User: The target is a transcriptional regulator from Nonomuraea with an XRE-family helix-turn-helix domain, and the sequence may cover just one domain of it. The binder is an antibody Fv, with heavy chain HC and light chain LC.

Target: MTESLGRYLEAARVQAGHSLRHLARVTGLSFSSLYRILNDEVERPSAANLAALARALDLPVSEVFTRAGITGLADLDTLLRAEYGLSDQAIAEIHAIIDADRQKGEQP

Starting antibody: VH: QVQLVQSGAEVKKPGASVKVSCKAFGYTFTTSFIHWVRQAPGQGLEWVGWIDARYGVARYAQKFQGRVTMTRDTSISTAYMELSRLRSDDTAVYYCARDYMGGPTPLDSWGQGTMVTVSS VL: DIQMTQSPSSVSASVGDRVTIACQASQYINDYLNWYQQRPGKAPQLLIYAASNLQSGVPSRFSGSGSGTDFTLTINSLQPEDFATYYCQQDFNISLTFGGGTKLEIK

Folding the sequences together gives this model.
Amino acid sequence: MTESLGRYLEAARVQAGHSLRHLARVTGLSFSSLYRILNDEVERPSAANLAALARALDLPVSEVFTRAGITGLADLDTLLRAEYGLSDQAIAEIHAIIDADRQKGEQP
Amino acid sequence: QVQLVQSGAEVKKPGASVKVSCKAFGYTFTTSFIHWVRQAPGQGLEWVGWIDARYGVARYAQKFQGRVTMTRDTSISTAYMELSRLRSDDTAVYYCARDYMGGPTPLDSWGQGTMVTVSS
Amino acid sequence: DIQMTQSPSSVSASVGDRVTIACQASQYINDYLNWYQQRPGKAPQLLIYAASNLQSGVPSRFSGSGSGTDFTLTINSLQPEDFATYYCQQDFNISLTFGGGTKLEIK
């Protein structure tokens, strides 16, 4: 069972020791936008806002995007099937390439 | 100077509603949250909730959920708190307080308080 | 909600004394702890924010310390105008909570 985006971010905020005021200041989000995101009241938060939150909370951007449903992987998969006729196996290989490249970017 | 001016004292019967106003002066109202804090006679401070003056989004303490509504009118720089289904234990002074979002300090300016008395 | 516990609930002291008031949070709140002074019949006034920073206009005899869960307000060289009730308050979470208050009575 997957934690909601809001619960995931709130837990990270508490663990990082950031107040909501501090988090709003460092991300440039309005308090209203921040509170709504943390309470799962924003259906599709912007990628820019989520990236800022991920950076401020020292979270993987990919994990935050996935929980928000903003990955584009599902939309990308739909495009790849509909436009290019890719098989499920080919799409899985593309995901593996993406994941491998992300892990390289995270190495010291 | 920043100033918050509240409406006058109210006497209500149990079951009624009360609406308290809080007018802001000396700063740009939409740069703040307005918090409401109450104090029963001889008791401590109890947070009721806040409202974002710009967007009108409000959040309430769990104890008041379902009985309190916070609104604002940006054209007259005024916040409102309405408490319904009043009980005798709602008798308190109700304060509004500014939380200026451009600075480090919450609740840095307080209204004078509004006494709400609930009696049969 | 984060519970804030103040001690003592009241204290009697003489002008010139040093008074210390404690505040404890039920969970980690970093330094997001504020102190307020409320004189009889008046609205509260902010004294200290972020555990240790004096609000503009507050006399230097007031100081705050602590982080995490344990916080202290200290009044050095108590003055007659310091007769009031003092509240701690956390703003770490969306929902603010106050301590129960400490009434300072001057002997």

Where does the antibody sit?

Advisor: It covers helices and adjoining loops around target R13 to H22 and S30 to Y35. HC D99 forms a salt bridge with target R21, HC F33 and M101 lie against target F31, and HC W50 and LC I94 meet target Y35. Other LC residues follow the target from R13 to H22. Numbering is sequential along each chain.

All structures and shifts in binding here are computed predictions, with no measurement to confirm them. Each variant is compared with the template, meaning the best design so far.

User: What happens with D to F at position 52 of HC, together with I to F at position 94 of LC?

Advisor: HC D52, in CDR-H2, only grazes target S32, while LC I94, in CDR-L3, rests against target L20 and Y35. The pair is predicted to impair binding severely. No reliable bound structure emerges, so the new contacts are unknown. The added rings may crowd the interface, but neither can be blamed separately.

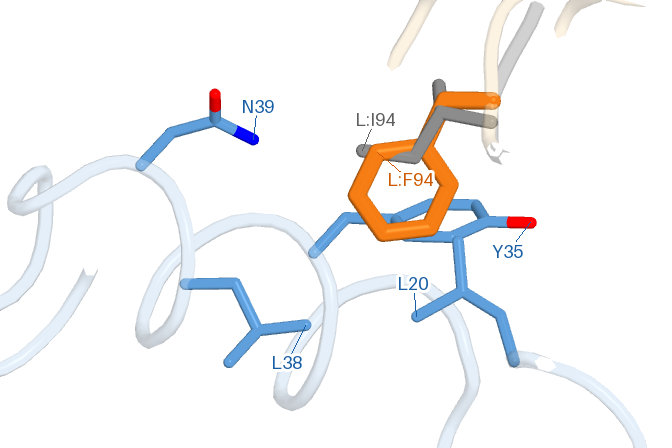
I to F at LC position 94, laid onto the template's pose near target L20, Y35, L38 and N39, with the old side chain gray, the new one orange and target residues blue. These views use one predicted model apiece and draw its polar contacts as dashes; the discussion ignores those that don't recur across predictions.

User: And D to N at position 52 of HC, alone?

Advisor: This replaces the same aspartate at the edge of target S32. Predicted binding is reduced, and the antibody cannot be placed with confidence. Asparagine is about the same size but neutral, which suggests that the carboxylate matters even where direct contact is slight.

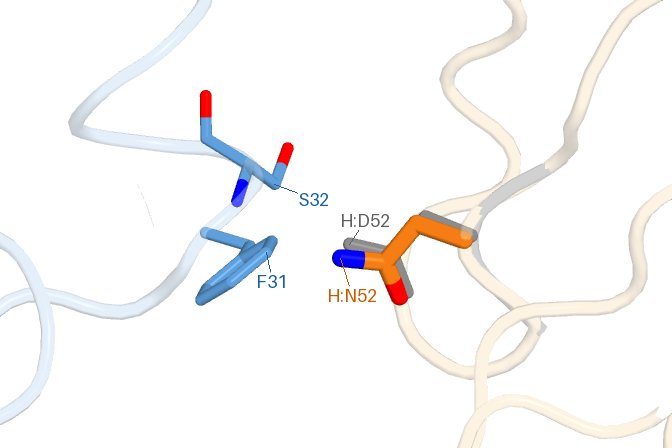
D to N at HC position 52, overlaid on the template's pose beside target F31 and S32.

User: What about Y to R at position 55 of HC?

Advisor: HC Y55, in CDR-H2, leans on target S30. The change is predicted to be very damaging. There is no dependable pose to interpret, though a positive charge may be unwelcome near target R36.

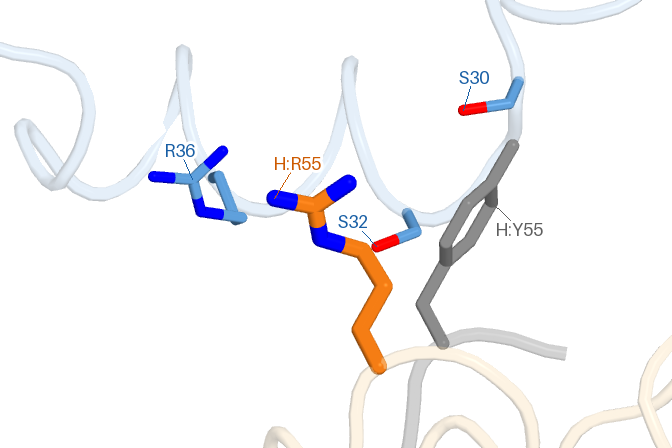
Y to R at HC position 55, with target S30, S32 and R36.

User: How does W to V at position 50 of HC fare?

Advisor: This CDR-H2 tryptophan lies against target Y35. The variant is a poorer predicted binder, and its placement is uncertain. Valine is probably too short to replace the broad indole surface.

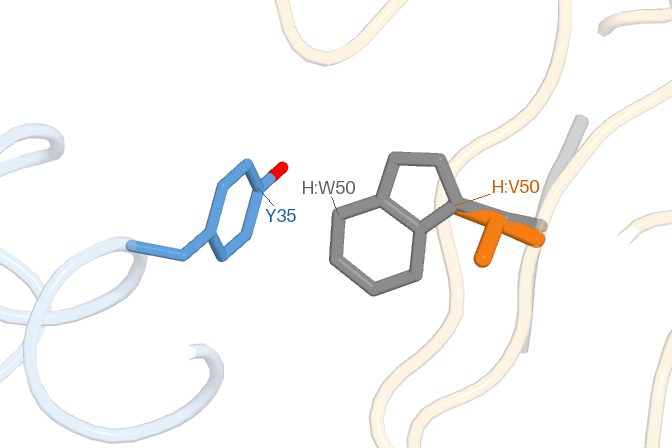
W to V at HC position 50, beside target Y35.

User: What does F to Y at position 33 of HC do?

Advisor: HC F33, in CDR-H1, contacts target F31. Predicted binding is essentially unchanged, so the starting design remains the template. Tyrosine keeps that contact and adds a hydrogen bond to the backbone of target F31. The bond may merely repay the cost of taking a hydroxyl out of water.

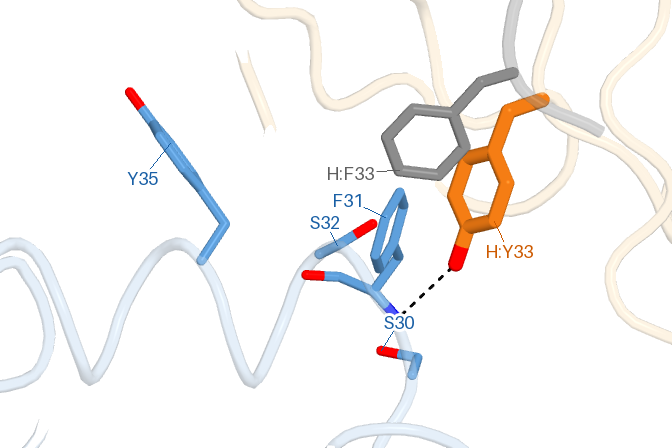
F to Y at HC position 33, with target S30, F31, S32 and Y35.

User: Suppose HC takes both Y to D at position 55 and V to F at position 57.

Advisor: In the template, HC Y55 touches target S30, and its CDR-H2 neighbor V57 touches target S32. Together the changes are predicted to improve binding, and this variant becomes the template. HC F57 spreads across target S32, Y35 and R36, while HC D55 only brushes target S32. The ring plausibly covers more of the helix, and an acid may suit the surroundings of target R36, but the two contributions cannot be separated.

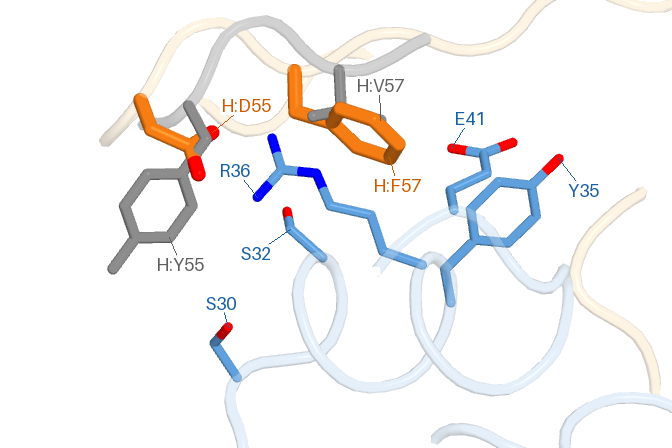
V to F at HC position 57 and Y to D at HC position 55, with target S30, S32, Y35, R36 and E41.

User: What about G to Q at position 102 of HC?

Advisor: HC G102, in CDR-H3, makes only glancing contact with target R25. The change is predicted to be harmless but brings no gain, and it is not kept. Glutamine finds no lasting partner on the target, which may explain why the extra side chain matters so little.

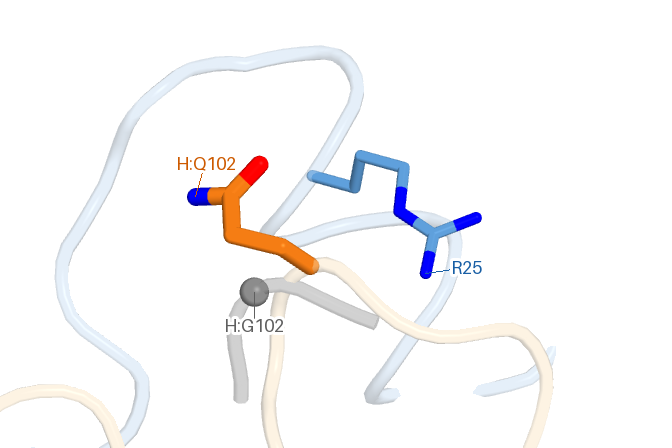
G to Q at HC position 102, near target R25.

User: And Y to V at position 100 of HC?

Advisor: This CDR-H3 residue hydrogen-bonds to target R21 through its backbone. Predicted binding is about the same, and the template keeps tyrosine. Valine makes the same bond, so the aromatic ring appears to contribute little.

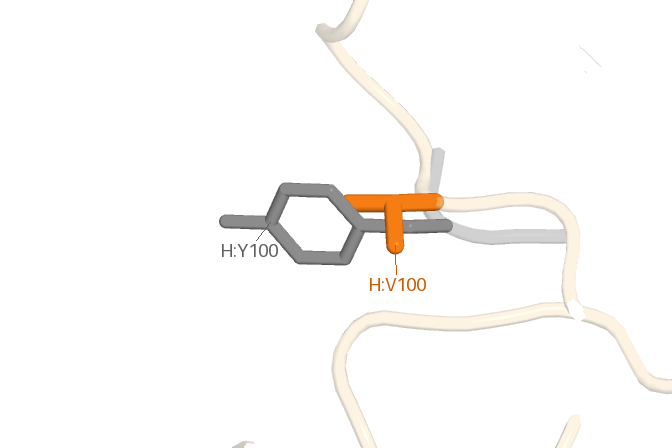
Y to V at HC position 100, with no target residue near enough to be drawn.

User: What comes of F to M at position 33 of HC?

Advisor: The template still has phenylalanine against target F31. Methionine is predicted to be advantageous and is carried forward. It also contacts target F31, while HC D52 settles against target S32 and HC W50 loses its contact with target F31. A flexible hydrophobic chain may fit beside the target's ring more easily than another rigid ring does, letting its neighbors adjust.

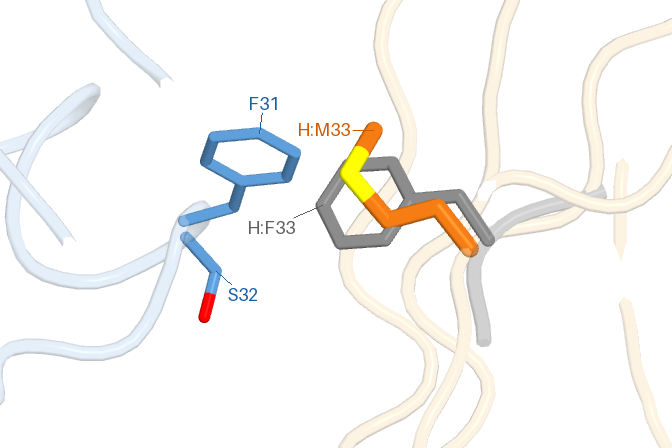
F to M at HC position 33, with target F31 and S32.

User: How about Y to F at position 28 of LC?

Advisor: LC Y28, in CDR-L1, scarcely reaches target G17. The change is predicted to be neutral, and the template stays as it is. Phenylalanine only skims target V14 and G17, so this position seems too peripheral for the hydroxyl to matter.

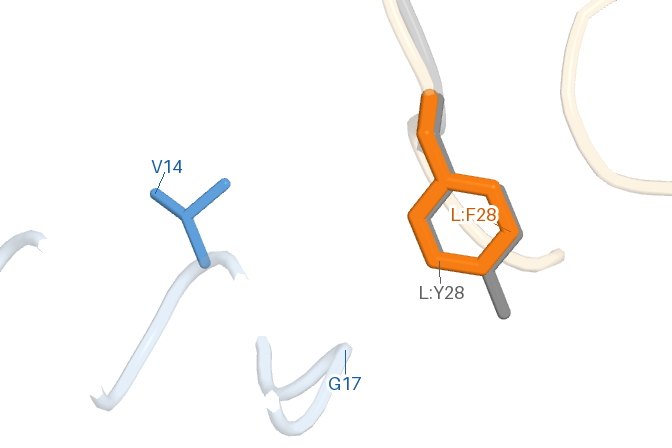
Y to F at LC position 28, near target V14 and G17.

User: What if D to N at position 52 of HC is combined with F to Y at position 92 of LC?

Advisor: HC D52 now touches and hydrogen-bonds to target S32. LC F92, in CDR-L3, lies over target V14, G17, H18 and S19, and its backbone hydrogen-bonds to target R13 and to the backbone of target L20. Predicted binding is greatly reduced, and neither change is kept.

The contacts do not explain a loss this large. HC N52 still bonds to target S32, and HC W50 regains target F31. LC Y92 keeps most of the old contacts, exchanging packing against target V14 for a hydrogen bond to its backbone. Losing the charge at HC 52 is a reasonable suspect, since that change alone is predicted to be harmful in the starting design, but the tyrosine may share the blame.

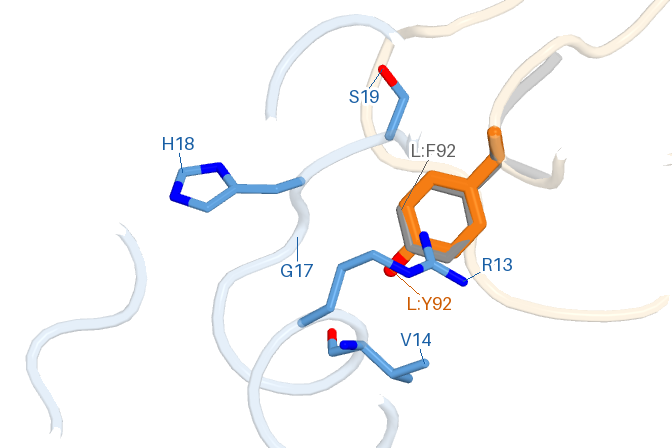
F to Y at LC position 92, with target R13, V14, G17, H18 and S19.

User: What does I to A at position 94 of LC do?

Advisor: In the current template, LC I94 sits against target L20, F31 and Y35. The alanine variant is a better predicted binder and takes over as the template. LC A94 gives up target L20 but retains F31 and Y35. HC W50 recovers its contact with target F31, and the backbones of HC G103 and P104 gain hydrogen bonds to target R21, although LC D91 loses its salt bridge to that arginine. A smaller side chain may relieve crowding and let the HC loops seat more closely.

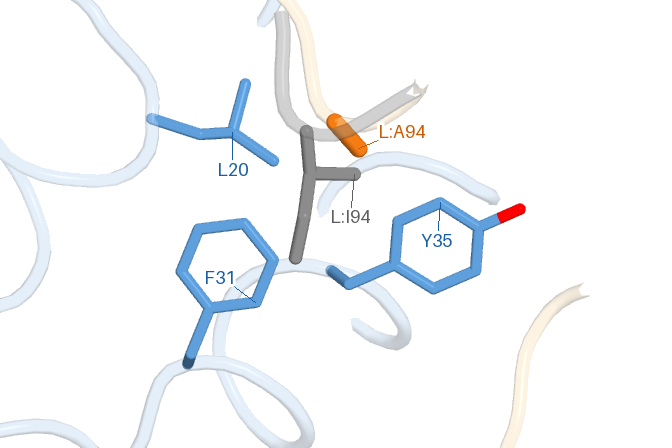
I to A at LC position 94, with target L20, F31 and Y35.

User: And R to V at position 59 of HC?

Advisor: HC R59, in CDR-H2, lies along target Y35 and hydrogen-bonds to it. Valine is predicted to be tolerated, without benefit, so arginine stays. HC V59 keeps only the packing. The salt bridge from LC D91 to target R21 returns, while HC G103 and P104 lose their bonds to that arginine and HC D52 loses its bond to the backbone of target S32. These shifts may roughly cancel.

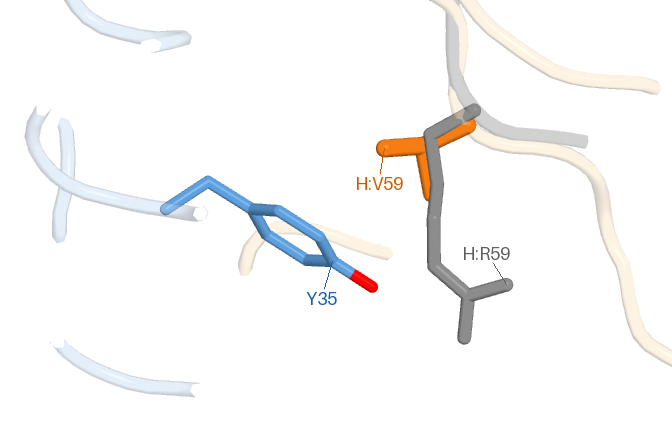
R to V at HC position 59, beside target Y35.

User: How does G to A at position 103 of HC compare?

Advisor: HC G103, in CDR-H3, uses its backbone to hydrogen-bond to target R21. Predicted binding is effectively unchanged, and glycine is retained. Alanine preserves the bond, and HC P106 comes into contact with target R21. There appears to be room for a methyl group, but little to gain from it.

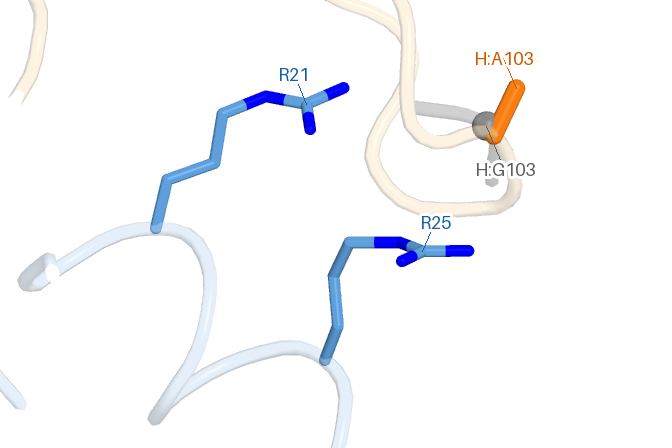
G to A at HC position 103, with target R21 and R25.

User: What about M to L at position 101 of HC, with A to V at position 94 of LC?

Advisor: HC M101, in CDR-H3, touches target R21 and F31, and LC A94 touches target F31 and Y35. The combination is predicted to be harmful and is set aside. HC L101 reaches only target F31, while LC V94 adds contact with target L20. HC R54 gains a hydrogen bond to target S30, but HC W50 parts from target S32, HC D52 loses its bond to that serine's backbone, and LC F92 leaves target S19. Renewed bulk at LC 94 or branching at HC 101 could disturb the fit, and this variant cannot distinguish them.

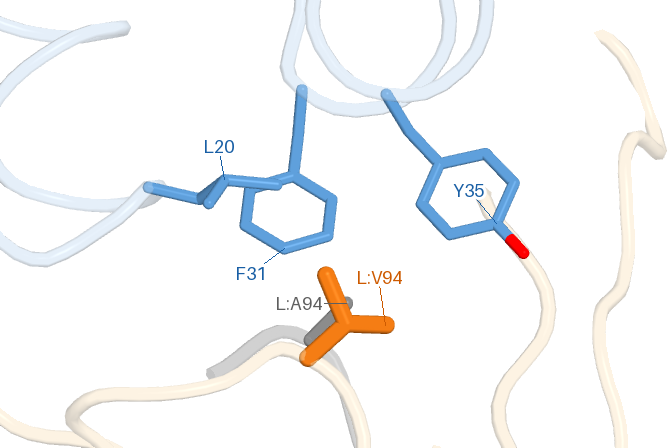
A to V at LC position 94, with target L20, F31 and Y35.

User: Which design is best overall?

Advisor: It is the one with F to M at position 33, Y to D at position 55 and V to F at position 57 of HC, plus I to A at position 94 of LC. It is a far better predicted binder than the start, with a confidently modelled interface in which HC D55 hydrogen-bonds to target S32 and forms a salt bridge with target R36.

Its sequence: VH: QVQLVQSGAEVKKPGASVKVSCKAFGYTFTTSMIHWVRQAPGQGLEWVGWIDARDGFARYAQKFQGRVTMTRDTSISTAYMELSRLRSDDTAVYYCARDYMGGPTPLDSWGQGTMVTVSS VL: DIQMTQSPSSVSASVGDRVTIACQASQYINDYLNWYQQRPGKAPQLLIYAASNLQSGVPSRFSGSGSGTDFTLTINSLQPEDFATYYCQQDFNASLTFGGGTKLEIK

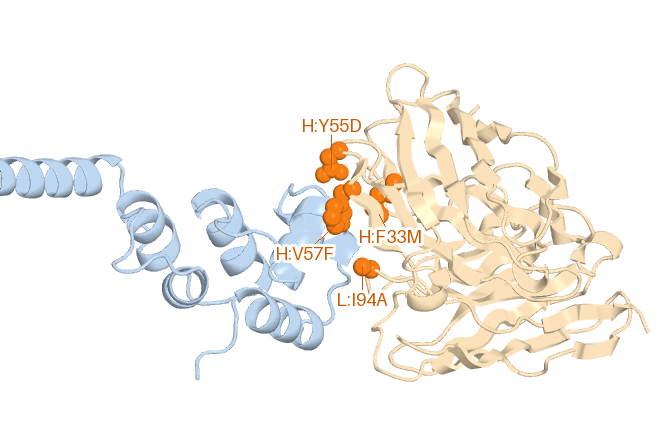
The whole final complex, with the target pale blue, the antibody pale orange and side chains that differ from the start as orange spheres.

User: What does this target want from a binder?

Advisor: Around target F31 and Y35, the predictions favor hydrophobic side chains sized to their places: flexible methionine at HC 33, a large ring at HC 50 and a small residue at LC 94. Near target S32 and R36, they favor aspartate at HC 52 and the pairing of HC D55 with F57.

Target R21 is held by the charge of HC D99, the side chain of HC M101 and the CDR-H3 backbone, while LC N30, Y32, F92 and N93 cover the target from R13 to H22. None of those side chains is varied alone, so the case for keeping them rests mainly on modelled contacts. The substitutions at HC 59, 100, 102 and 103 and at LC 28 make little predicted difference.

The predictions argue against neutralizing HC 52, placing arginine at HC 55 or shrinking HC 50 to valine. They also lean against bulk at LC 94, where alanine touches less of the target than isoleucine yet gives the better predicted binder.